The starting design was a 65-residue minibinder with four helices, modelled against a NUMOD4 motif-containing HNH endonuclease from Actinomycetes. The target sequence may represent one domain of that protein.

Target sequence: MNSTQNMPEMWKPVVGYEGLYEVSDLGNVRSVDRTVIYKTGQPRHYKGQTLKLKPAHGYWRVELNRNGKPACFQVHRLVLAAFVGPLPEGKEVCHNNGNPGDNRLENLRYGTRSENQLDRVKHGTHHEVRKTHCPRGHRLADPNLRADQKRKGKRVCLACGRAAAYVSYRKELKPFKKQLADSYYEQILGYANEATPPGAHITITWKETQ

Starting binder sequence: QYDFPKRRKKAEEVTKKIIKEKGITREELEKKLRNLFPGVPLPPAFLFSLLANMTNEQIEQVLAQ

The predicted pose of the binder on its target:
Amino acid sequence: MNSTQNMPEMWKPVVGYEGLYEVSDLGNVRSVDRTVIYKTGQPRHYKGQTLKLKPAHGYWRVELNRNGKPACFQVHRLVLAAFVGPLPEGKEVCHNNGNPGDNRLENLRYGTRSENQLDRVKHGTHHEVRKTHCPRGHRLADPNLRADQKRKGKRVCLACGRAAAYVSYRKELKPFKKQLADSYYEQILGYANEATPPGAHITITWKETQ
Amino acid sequence: QYDFPKRRKKAEEVTKKIIKEKGITREELEKKLRNLFPGVPLPPAFLFSLLANMTNEQIEQVLAQ
């Protein structure tokens, strides 16, 4: 999988299946190139292939084989286990946009049952609860969430709010509001501000493939 | 959706174009951008990033500062 102008898809070993299967930050699962030695001592080479996912109750599942024993797994569990770590006690997997079929890493988190239930209640009742980005393309996730709105259960873009507030009493800057919002967004994420050391890398997950 | 490397590259392209076409220094352009925010100590990177998505009309407004 390949891509030119976007970050490439990132692959990691499926936990417990190292050397056999990998899972990606886009929710894809593949077998890897491998050599198997049979009891006869003869090697056999297998080429990696993307696996077909099976739907189950709105989630995606995949069958993995190890030592001739098949086992089925929910794809979102494989993604979080590989990229984030084991499921913390008292937590479950949450889909940030409420779509249980969307297993991109950026759409997944470990959360409480209450958070997950709140997402499900909002799932089909209001279009805005499914948003991942504001109209200007800024992510609706920390650190770009207005704290006052977050306490009310709403995800509102901090960058756009700062731009609107700044131009509200500076009429000459109103035509630049969109540019200000984008610059504030970069500042909030640690780009384009003096508090960020030169050459410092801001940890933001970029897709390797687009 | 939001592509930081692409926006930064666009801001650099616009900066270089302005410098070349108008015959001004980078320092002169920074001063013009800073004049939009009198009394606010903004980092140069913030100021130059504004150029990424400006229209030609907006750029002329900056240059008139």
């Amino acid at each position: 999988m390949n891509s030119t102008q976007n970050m490439p898809e990132m692959w990691k070993p499926v936990v417990g299946y190292e050397g056999l299967y990998e899972v990606s930050d886009l929710g894809n699962v593949r077998s890897v190139d491998r050599t198997v030695i049979y009891k006869t001592g003869q090697p056999r080479h297998y080429k990696g292939q993307t696996l077909k996912l099976k739907p189950a109750h709105g989630y995606w599942r995949v069958e993995l084989n190890r030592n001739g024993k098949p086992a089925c797994f929910q794809v979102h569990r494989l993604v979080l286990a590989a990229f984030v770590g084991p499921l913390p006690e008292g937590k479950e997997v949450c889909h940030n946009n409420g779509n249980p079929g969307d297993n991109r890493l950026e759409n997944l988190r470990y959360g409480t049952r209450s958070e997950n239930q709140l997402d499900r209640v909002k799932h089909g009742t209001h279009h805005e609860v499914r948003k991942t980005h504001c109209p200007r393309g800024h992510r609706l996730a920390d650190p770009n969430l207005r704290a006052d709105q977050k306490r009310k259960g709403k995800r509102v873009c901090l960058a756009c709010g700062r731009a609107a507030a700044y131009v509200s009493y500076r009429k000459e800057l109103k035509p630049f509001k969109k540019q200000l919002a984008d610059s504030y967004y970069e500042q909030i994420l640690g780009y384009a501000n003096e508090a960020t050391p030169p050459g410092a890398h801001i940890t933001i997950t970029w897709k390797e493939t687009q | 959706q939001y592509d930081f490397p692409k926006r930064r590259k666009k801001a650099e392209e616009v900066t270089k174009k302005i410098i070349k076409e108008k015959g001004i220094t980078r320092e002169e352009l920074e001063k013009k951008l800073r004049n939009l925010f009198p009394g606010v100590p903004l980092p140069p990177a913030f100021l130059f990033s504004l150029l990424a998505n400006m229209t030609n009309e907006q750029i002329e407004q900056v240059l008139a500062q």

The binder lay mainly along a helical stretch of the target running from P175 to L189. Its third helix set F46 and L50 against this surface, while its L36, F37, M54 and V62 covered a hydrophobic patch around target L173 and F176. Near the binder's N-terminus, Y2 and F4 rested on target Y185, and R7 formed salt bridges with target D182 and E186.

All structures and shifts in binding described here are a computational model's predictions, not experimental observations. Each step changed the incumbent, meaning the best design up to that point.

## Step 1: P38→S

The loop change P38→S was computed to be favorable, and the variant became the incumbent. The proline had made no lasting contact, whereas the serine's backbone hydrogen-bonded to target Y166 and R170. The binder shifted, bringing its V40 against target L180 and its L42 against target Y184, although its F46 left target L180. Proline restricts the backbone and lacks an amide hydrogen, so removing it may have let the loop settle onto the target.

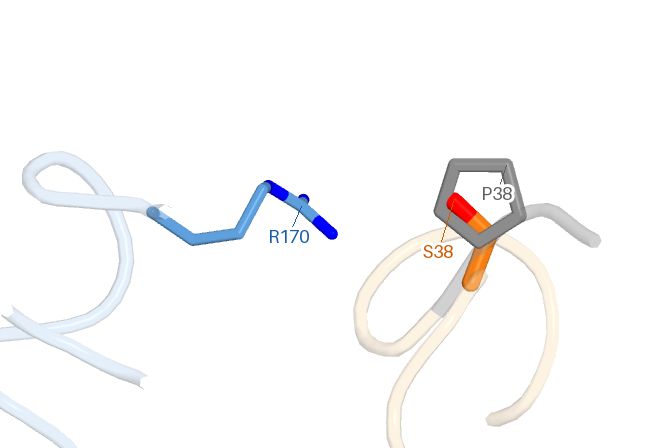
P38→S near target R170, with the old binder overlaid on the new pose and the old side chain in gray, the new in orange and target residues in blue. Dashes in these pictures mark polar contacts in a single prediction; the text follows the consensus of the predictions, so the two can differ.

## Step 2: R8→E

In the first helix, R8→E was computed to be strongly unfavorable and was discarded. The arginine had only grazed target N193 and E194, yet the glutamate variant could not be placed reliably on the target. Repulsion is a plausible cause, since the change put a negative charge near the target's acidic E194.

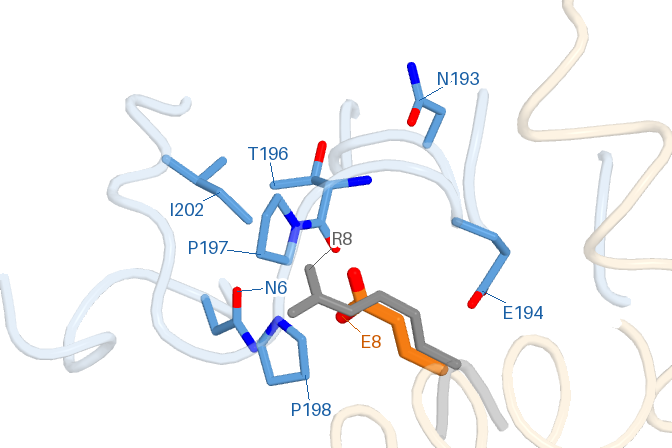
R8→E overlaid on the incumbent's pose, near target N193, E194 and T196.

## Step 3: R7→L

The neighboring change R7→L was computed to be roughly neutral, so the incumbent stayed. Arginine had formed salt bridges with target D182 and E186 and hydrogen bonds with target S183 and the Q179 backbone. Leucine merely brushed the acidic residues, and binder Y2 also lost its hold on target E186. The contacts did not explain why these losses cost so little.

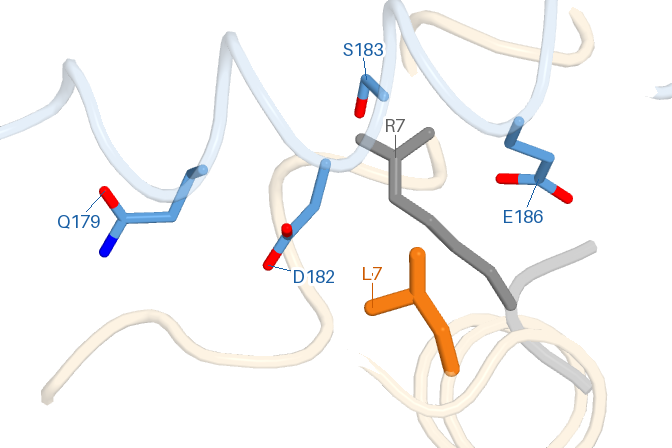
R7→L beside target Q179, D182, S183 and E186.

## Step 4: L50→Y

L50→Y, in the third helix, was computed to be highly unfavorable and was dropped. Leucine had nestled against target Q179, L180 and S183, while tyrosine left the complex without a dependable pose. A larger ring tipped with a polar hydroxyl was probably hard to accommodate at this central site.

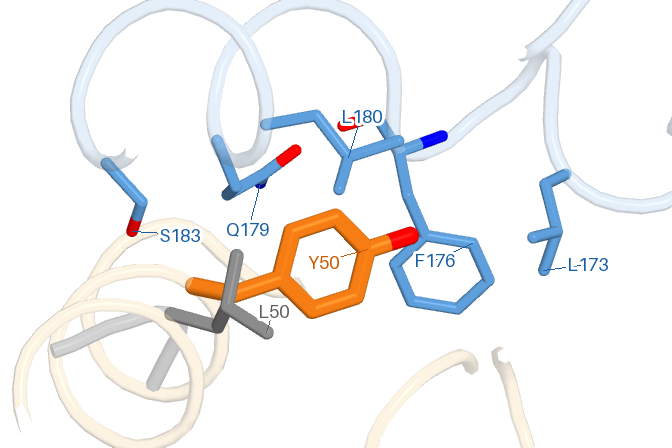
L50→Y overlaid on the incumbent's pose, near target F176, Q179, L180 and S183.

## Step 5: F46→N

Also in the third helix, F46→N was computed to make little difference and was not adopted. Phenylalanine had lain against target E186, Q187 and Y191. Asparagine gave up that packing but kept the backbone hydrogen bond to target S183, leaned on that residue and bonded to its backbone as well. These polar contacts, with a new backbone bond from binder G39 to target Y166, may have offset the missing ring.

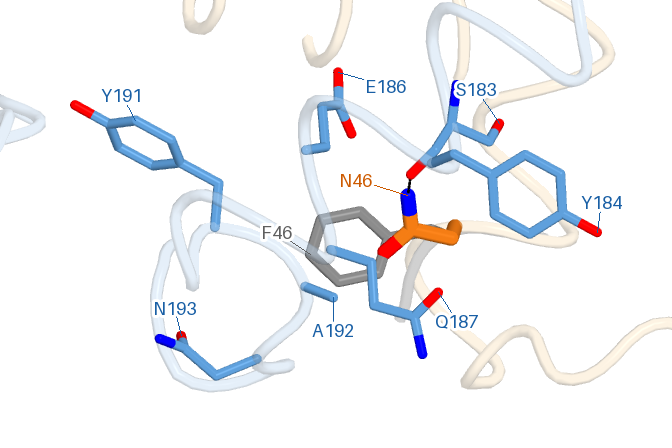
F46→N among target S183, E186, Q187 and Y191.

## Step 6: F46→A, L50→F and M54→F

Together, F46→A, L50→F and M54→F were computed to be unfavorable, and none was kept. Alanine preserved the backbone bond to target S183 but lost the packing on target E186, Q187 and Y191. The new phenylalanines, in the third helix and the following loop, reached the same target residues as their predecessors, while binder F37 lost touch with target L180. The added bulk may have disturbed that contact, but no single change could be blamed.

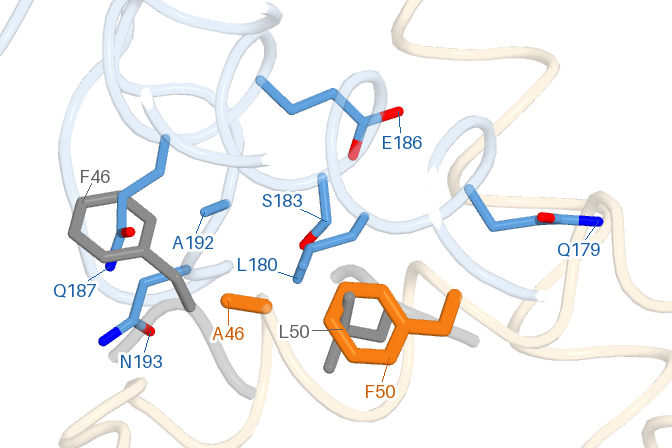
F46→A and L50→F near target Q179, L180, S183, E186 and Q187.

## Step 7: Y2→L, R26→I and L50→M

The combination of Y2→L, R26→I and L50→M was computed to be favorable, and all three entered the incumbent. In the N-terminal loop, L2 stayed against target D182 and Y185 but lost the tyrosine's contacts with target H138 and E186. In the second helix, I26 reached target W206, where arginine had had no stable partner. Binder M50 remained on target Q179 and L180 but no longer met S183.

The pose shifted, bringing binder E12 onto target W206 and breaking the salt bridge from binder R7 to target D182. The new tryptophan packing or methionine's flexibility might have helped, although the changes were not tested separately.

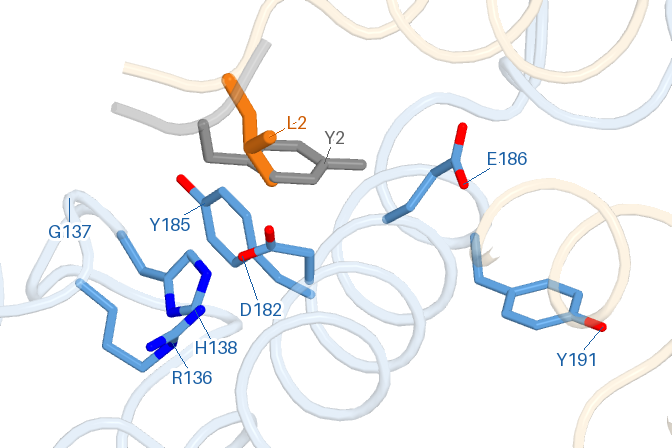
Y2→L near target H138, D182, Y185 and E186.

## Step 8: N53→S

At the end of the third helix, N53→S was computed to be unfavorable and was set aside. Both residues made the same backbone hydrogen bond to target Q179. However, the binder moved, its F4 left target L189, its E12 left target W206, and its R8 lost a salt bridge with target E186. The penalty seemed to come from this wider rearrangement.

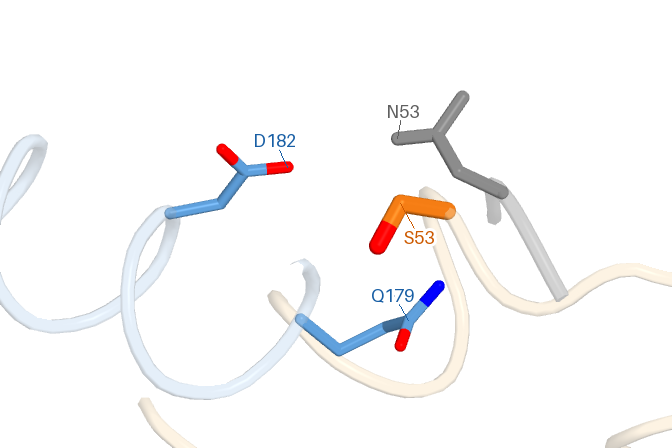
N53→S near target Q179 and D182, with the old binder overlaid on the new pose.

## Step 9: E27→S

E27→S, in the second helix, was computed to be unfavorable, so glutamate was retained. It had made only glancing contact with target Q210, and serine found no consistent partner. As the pose shifted, binder R7 lost its bond to the target Q179 backbone and binder V40 left target L180. The local contacts gave no clear reason for the movement.

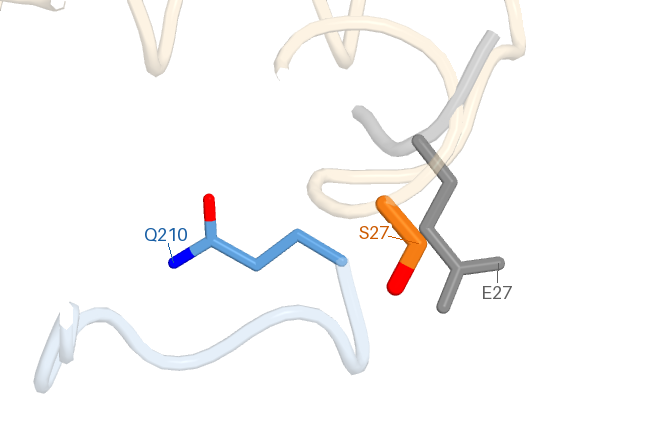
E27→S beside target Q210.

## Step 10: Q1→L

At the N-terminus, Q1→L was computed to be about neutral, leaving the incumbent in place. Glutamine had both touched and hydrogen-bonded to target H133, while leucine only touched it. A hydrogen bond at a chain end, where water probably competes for it, may be worth little.

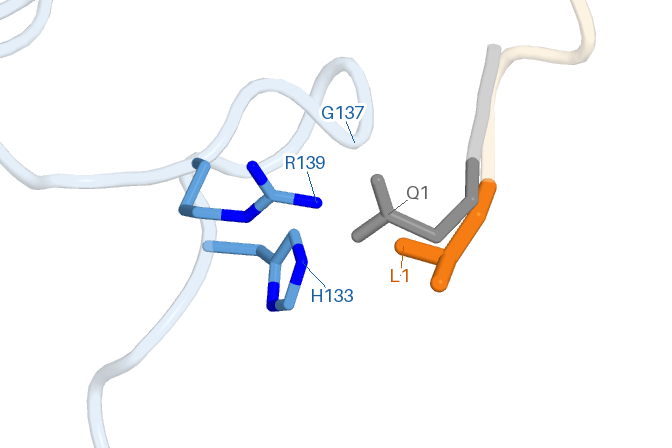
Q1→L near target H133, G137 and R139.

## Step 11: R7→Q

The first-helix change R7→Q was computed to be strongly unfavorable and was rejected. Glutamine held no steady contact, forfeiting the arginine's salt bridge with target E186, packing on D182 and hydrogen bonds to Q179 and S183. Loss of charge alone was an incomplete explanation, because leucine had been tolerated in step 3. That earlier incumbent still carried Y2, R26 and L50, so the design may since have grown more reliant on arginine.

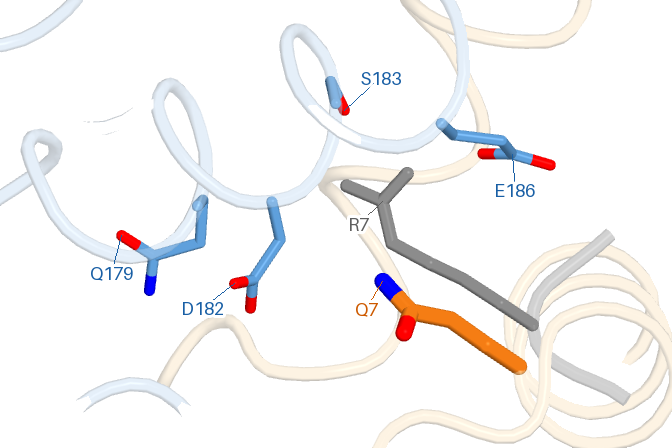
R7→Q facing target Q179, D182, S183 and E186.

## Step 12: Q1→F

Q1→F was computed to be neither favorable nor unfavorable and was not carried forward. The ring rested on target H133 without glutamine's hydrogen bond, and binder F46 gained contact with target A192. Taken with step 10, this suggested that the first position was fairly indifferent to its side chain.

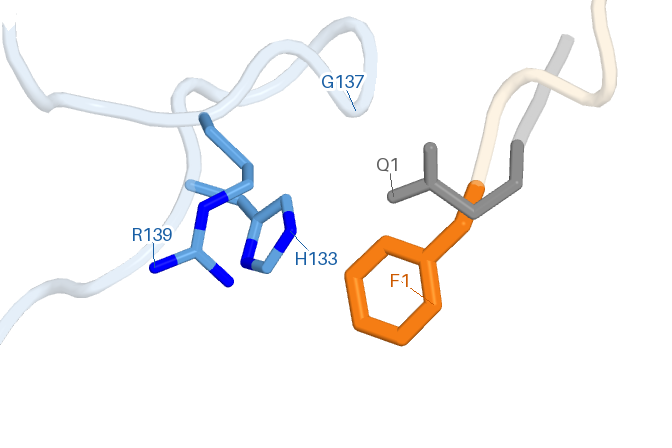
Q1→F near target H133, G137 and R139.

## Step 13: L2→F, N53→R and Q58→L

As a set, L2→F, N53→R and Q58→L were computed to be highly unfavorable, and the incumbent stood. Binder F2 kept contact with target Y185 but not D182, which formed a salt bridge with the new R53. In the fourth helix, L58 lay against target P175 and F176 but lacked glutamine's hydrogen bonds to target Q179 and the P175 backbone.

In the shifted pose, binder R7 lost its bonds to target Q179 and S183, and binder R8 lost its salt bridge with target E186. These polar losses probably outweighed the gains, though each change's share was unresolved.

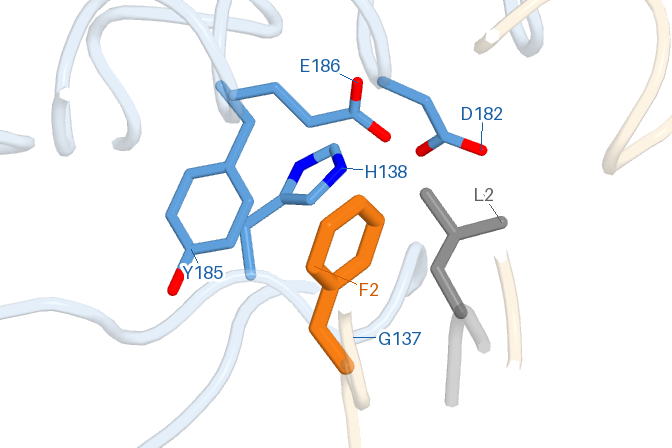
L2→F near target H138, D182, Y185 and E186.

## Step 14: F37→E

In the loop after the second helix, F37→E was computed to be strongly unfavorable and was discarded. The ring had sat against target L173, F176 and L180, and with glutamate no trustworthy pose emerged. This nonpolar patch likely offered nothing to repay the cost of stripping water from a carboxylate.

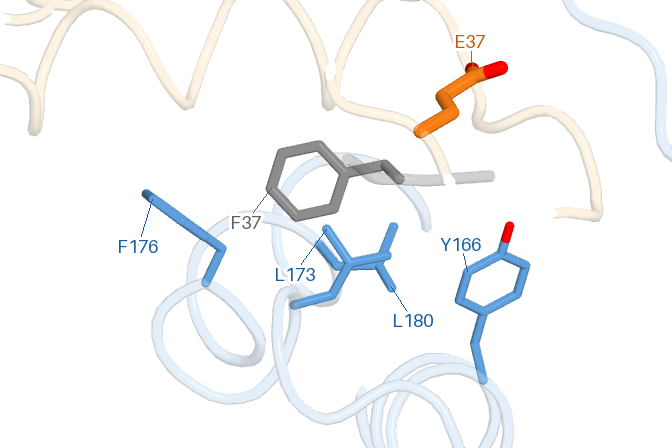
F37→E overlaid on the incumbent's pose, among target Y166, L173, F176 and L180.

## Step 15: R7→E, F46→I and N53→G

Combining R7→E, F46→I and N53→G was computed to be very unfavorable, and none was adopted. Binder E7 lost all of the arginine's contacts. Binder I46 lay on target S183, E186 and Q187 without the former backbone bond to S183, while G53 kept its backbone bond to target Q179. Repulsion from target D182 and E186 was plausible, as was a helix loosened by glycine, but their effects could not be separated.

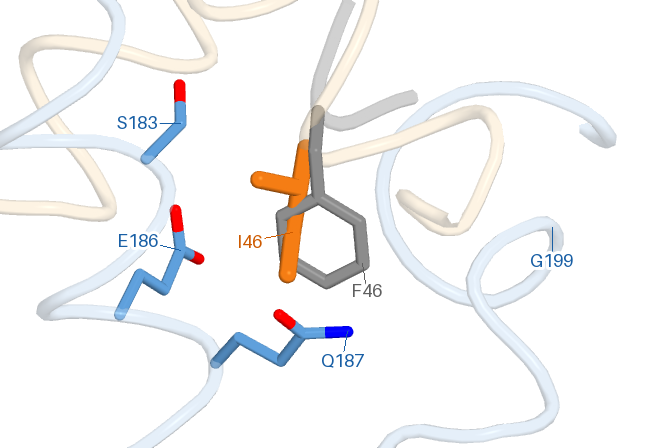
F46→I beside target S183, E186 and Q187.

## Step 16: F37→L

The loop change F37→L was computed to be strongly unfavorable, so phenylalanine stayed. Leucine left the patch formed by target L173, F176 and L180 and met target I202 instead. The binder moved, and its L2, R7 and V40 lost contacts too. Alongside step 14, this implied that hydrophobicity alone was insufficient and that the patch favored the ring's size and flat shape.

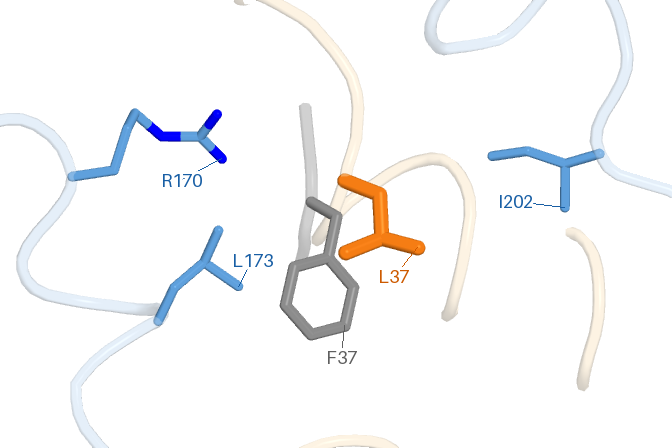
F37→L near target R170, L173 and I202, with the old binder overlaid on the new pose.

## Step 17: P43→K

Later in the same loop, P43→K was computed to be favorable and joined the incumbent. Proline had only skimmed target Q187, whereas lysine's backbone hydrogen-bonded to it. Binder F37 gained a backbone bond to target Y166 and binder P41 settled on target Y184, although binder E12 and V40 left target W206 and L180, respectively. Lysine formed no salt bridge, so the benefit probably came from freeing the backbone.

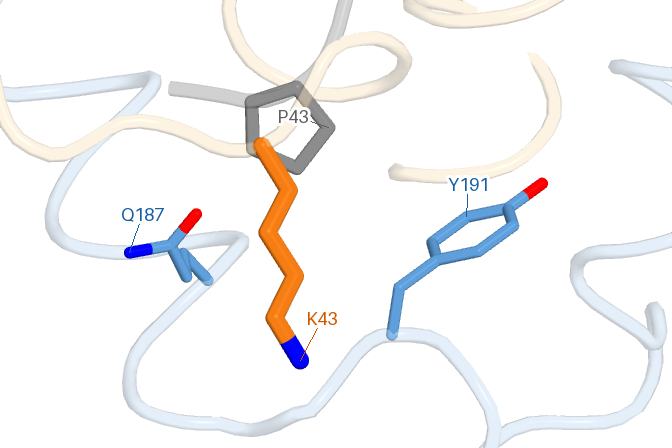
P43→K near target Q187 and Y191.

## Step 18: I26→L, L36→F and S38→F

Jointly, I26→L, L36→F and S38→F were computed to be roughly neutral and were not kept. Binder I26 by then had no persistent contact, and neither did leucine. Binder F36 still covered target L173 and F176 but lost the backbone bond to target R170, while the backbone of binder F38 kept the bond to target Y166 and added R170. Binder Q61 left target F176. The gains and losses appeared to balance.

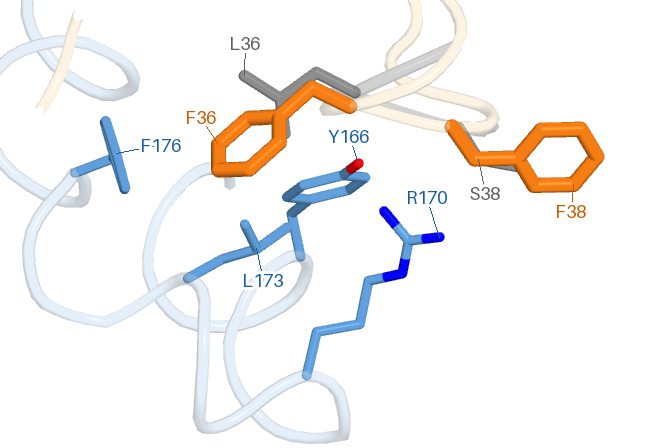
L36→F and S38→F near target Y166, R170, L173 and F176.

## The final design and the target's preferences

The best design was the incumbent from step 17, carrying Y2→L, R26→I, P38→S, P43→K and L50→M. It was computed to be far more favorable than the start, and its interface was predicted with confidence.

Final binder sequence: QLDFPKRRKKAEEVTKKIIKEKGITIEELEKKLRNLFSGVPLKPAFLFSMLANMTNEQIEQVLAQ

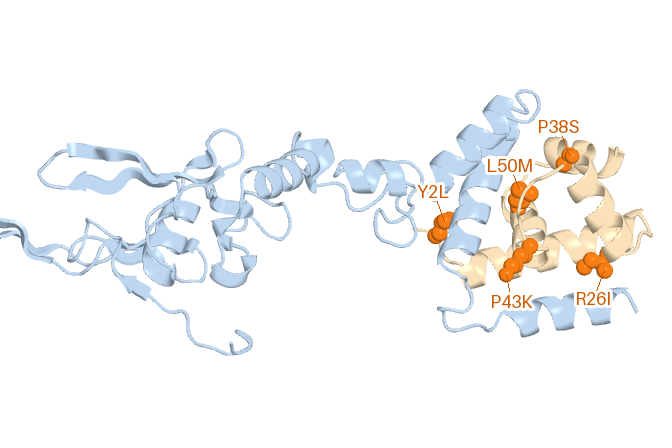
The final complex, with the target in pale blue, the binder in pale orange and side chains that differ from the start as orange spheres.

The predictions favored phenylalanine at binder position 37, seated on target L173, F176 and L180, with a hydrophobic neighbor at 36. They also favored replacing the prolines at binder positions 38 and 43, where the loop backbone then bonded to target Y166 and Q187.

Along the target helix, the preferred binder placed a nonaromatic hydrophobic residue, methionine, at position 50. It kept N53 and Q58 hydrogen-bonded to target Q179, M54 on target F176, and L2 and F4 over target Y185. Arginines at binder positions 7 and 8 suited the acidic surface around target D182, E186 and E194, although leucine at 7 was tolerated early on. Binder positions 1 and 46 were more permissive.

The predictions argued against acidic residues at binder positions 7, 8 and 37, although glutamate at 7 was tried only in combination. They also disfavored glutamine at 7, serine at 27 or 53, leucine at 37 and tyrosine at 50.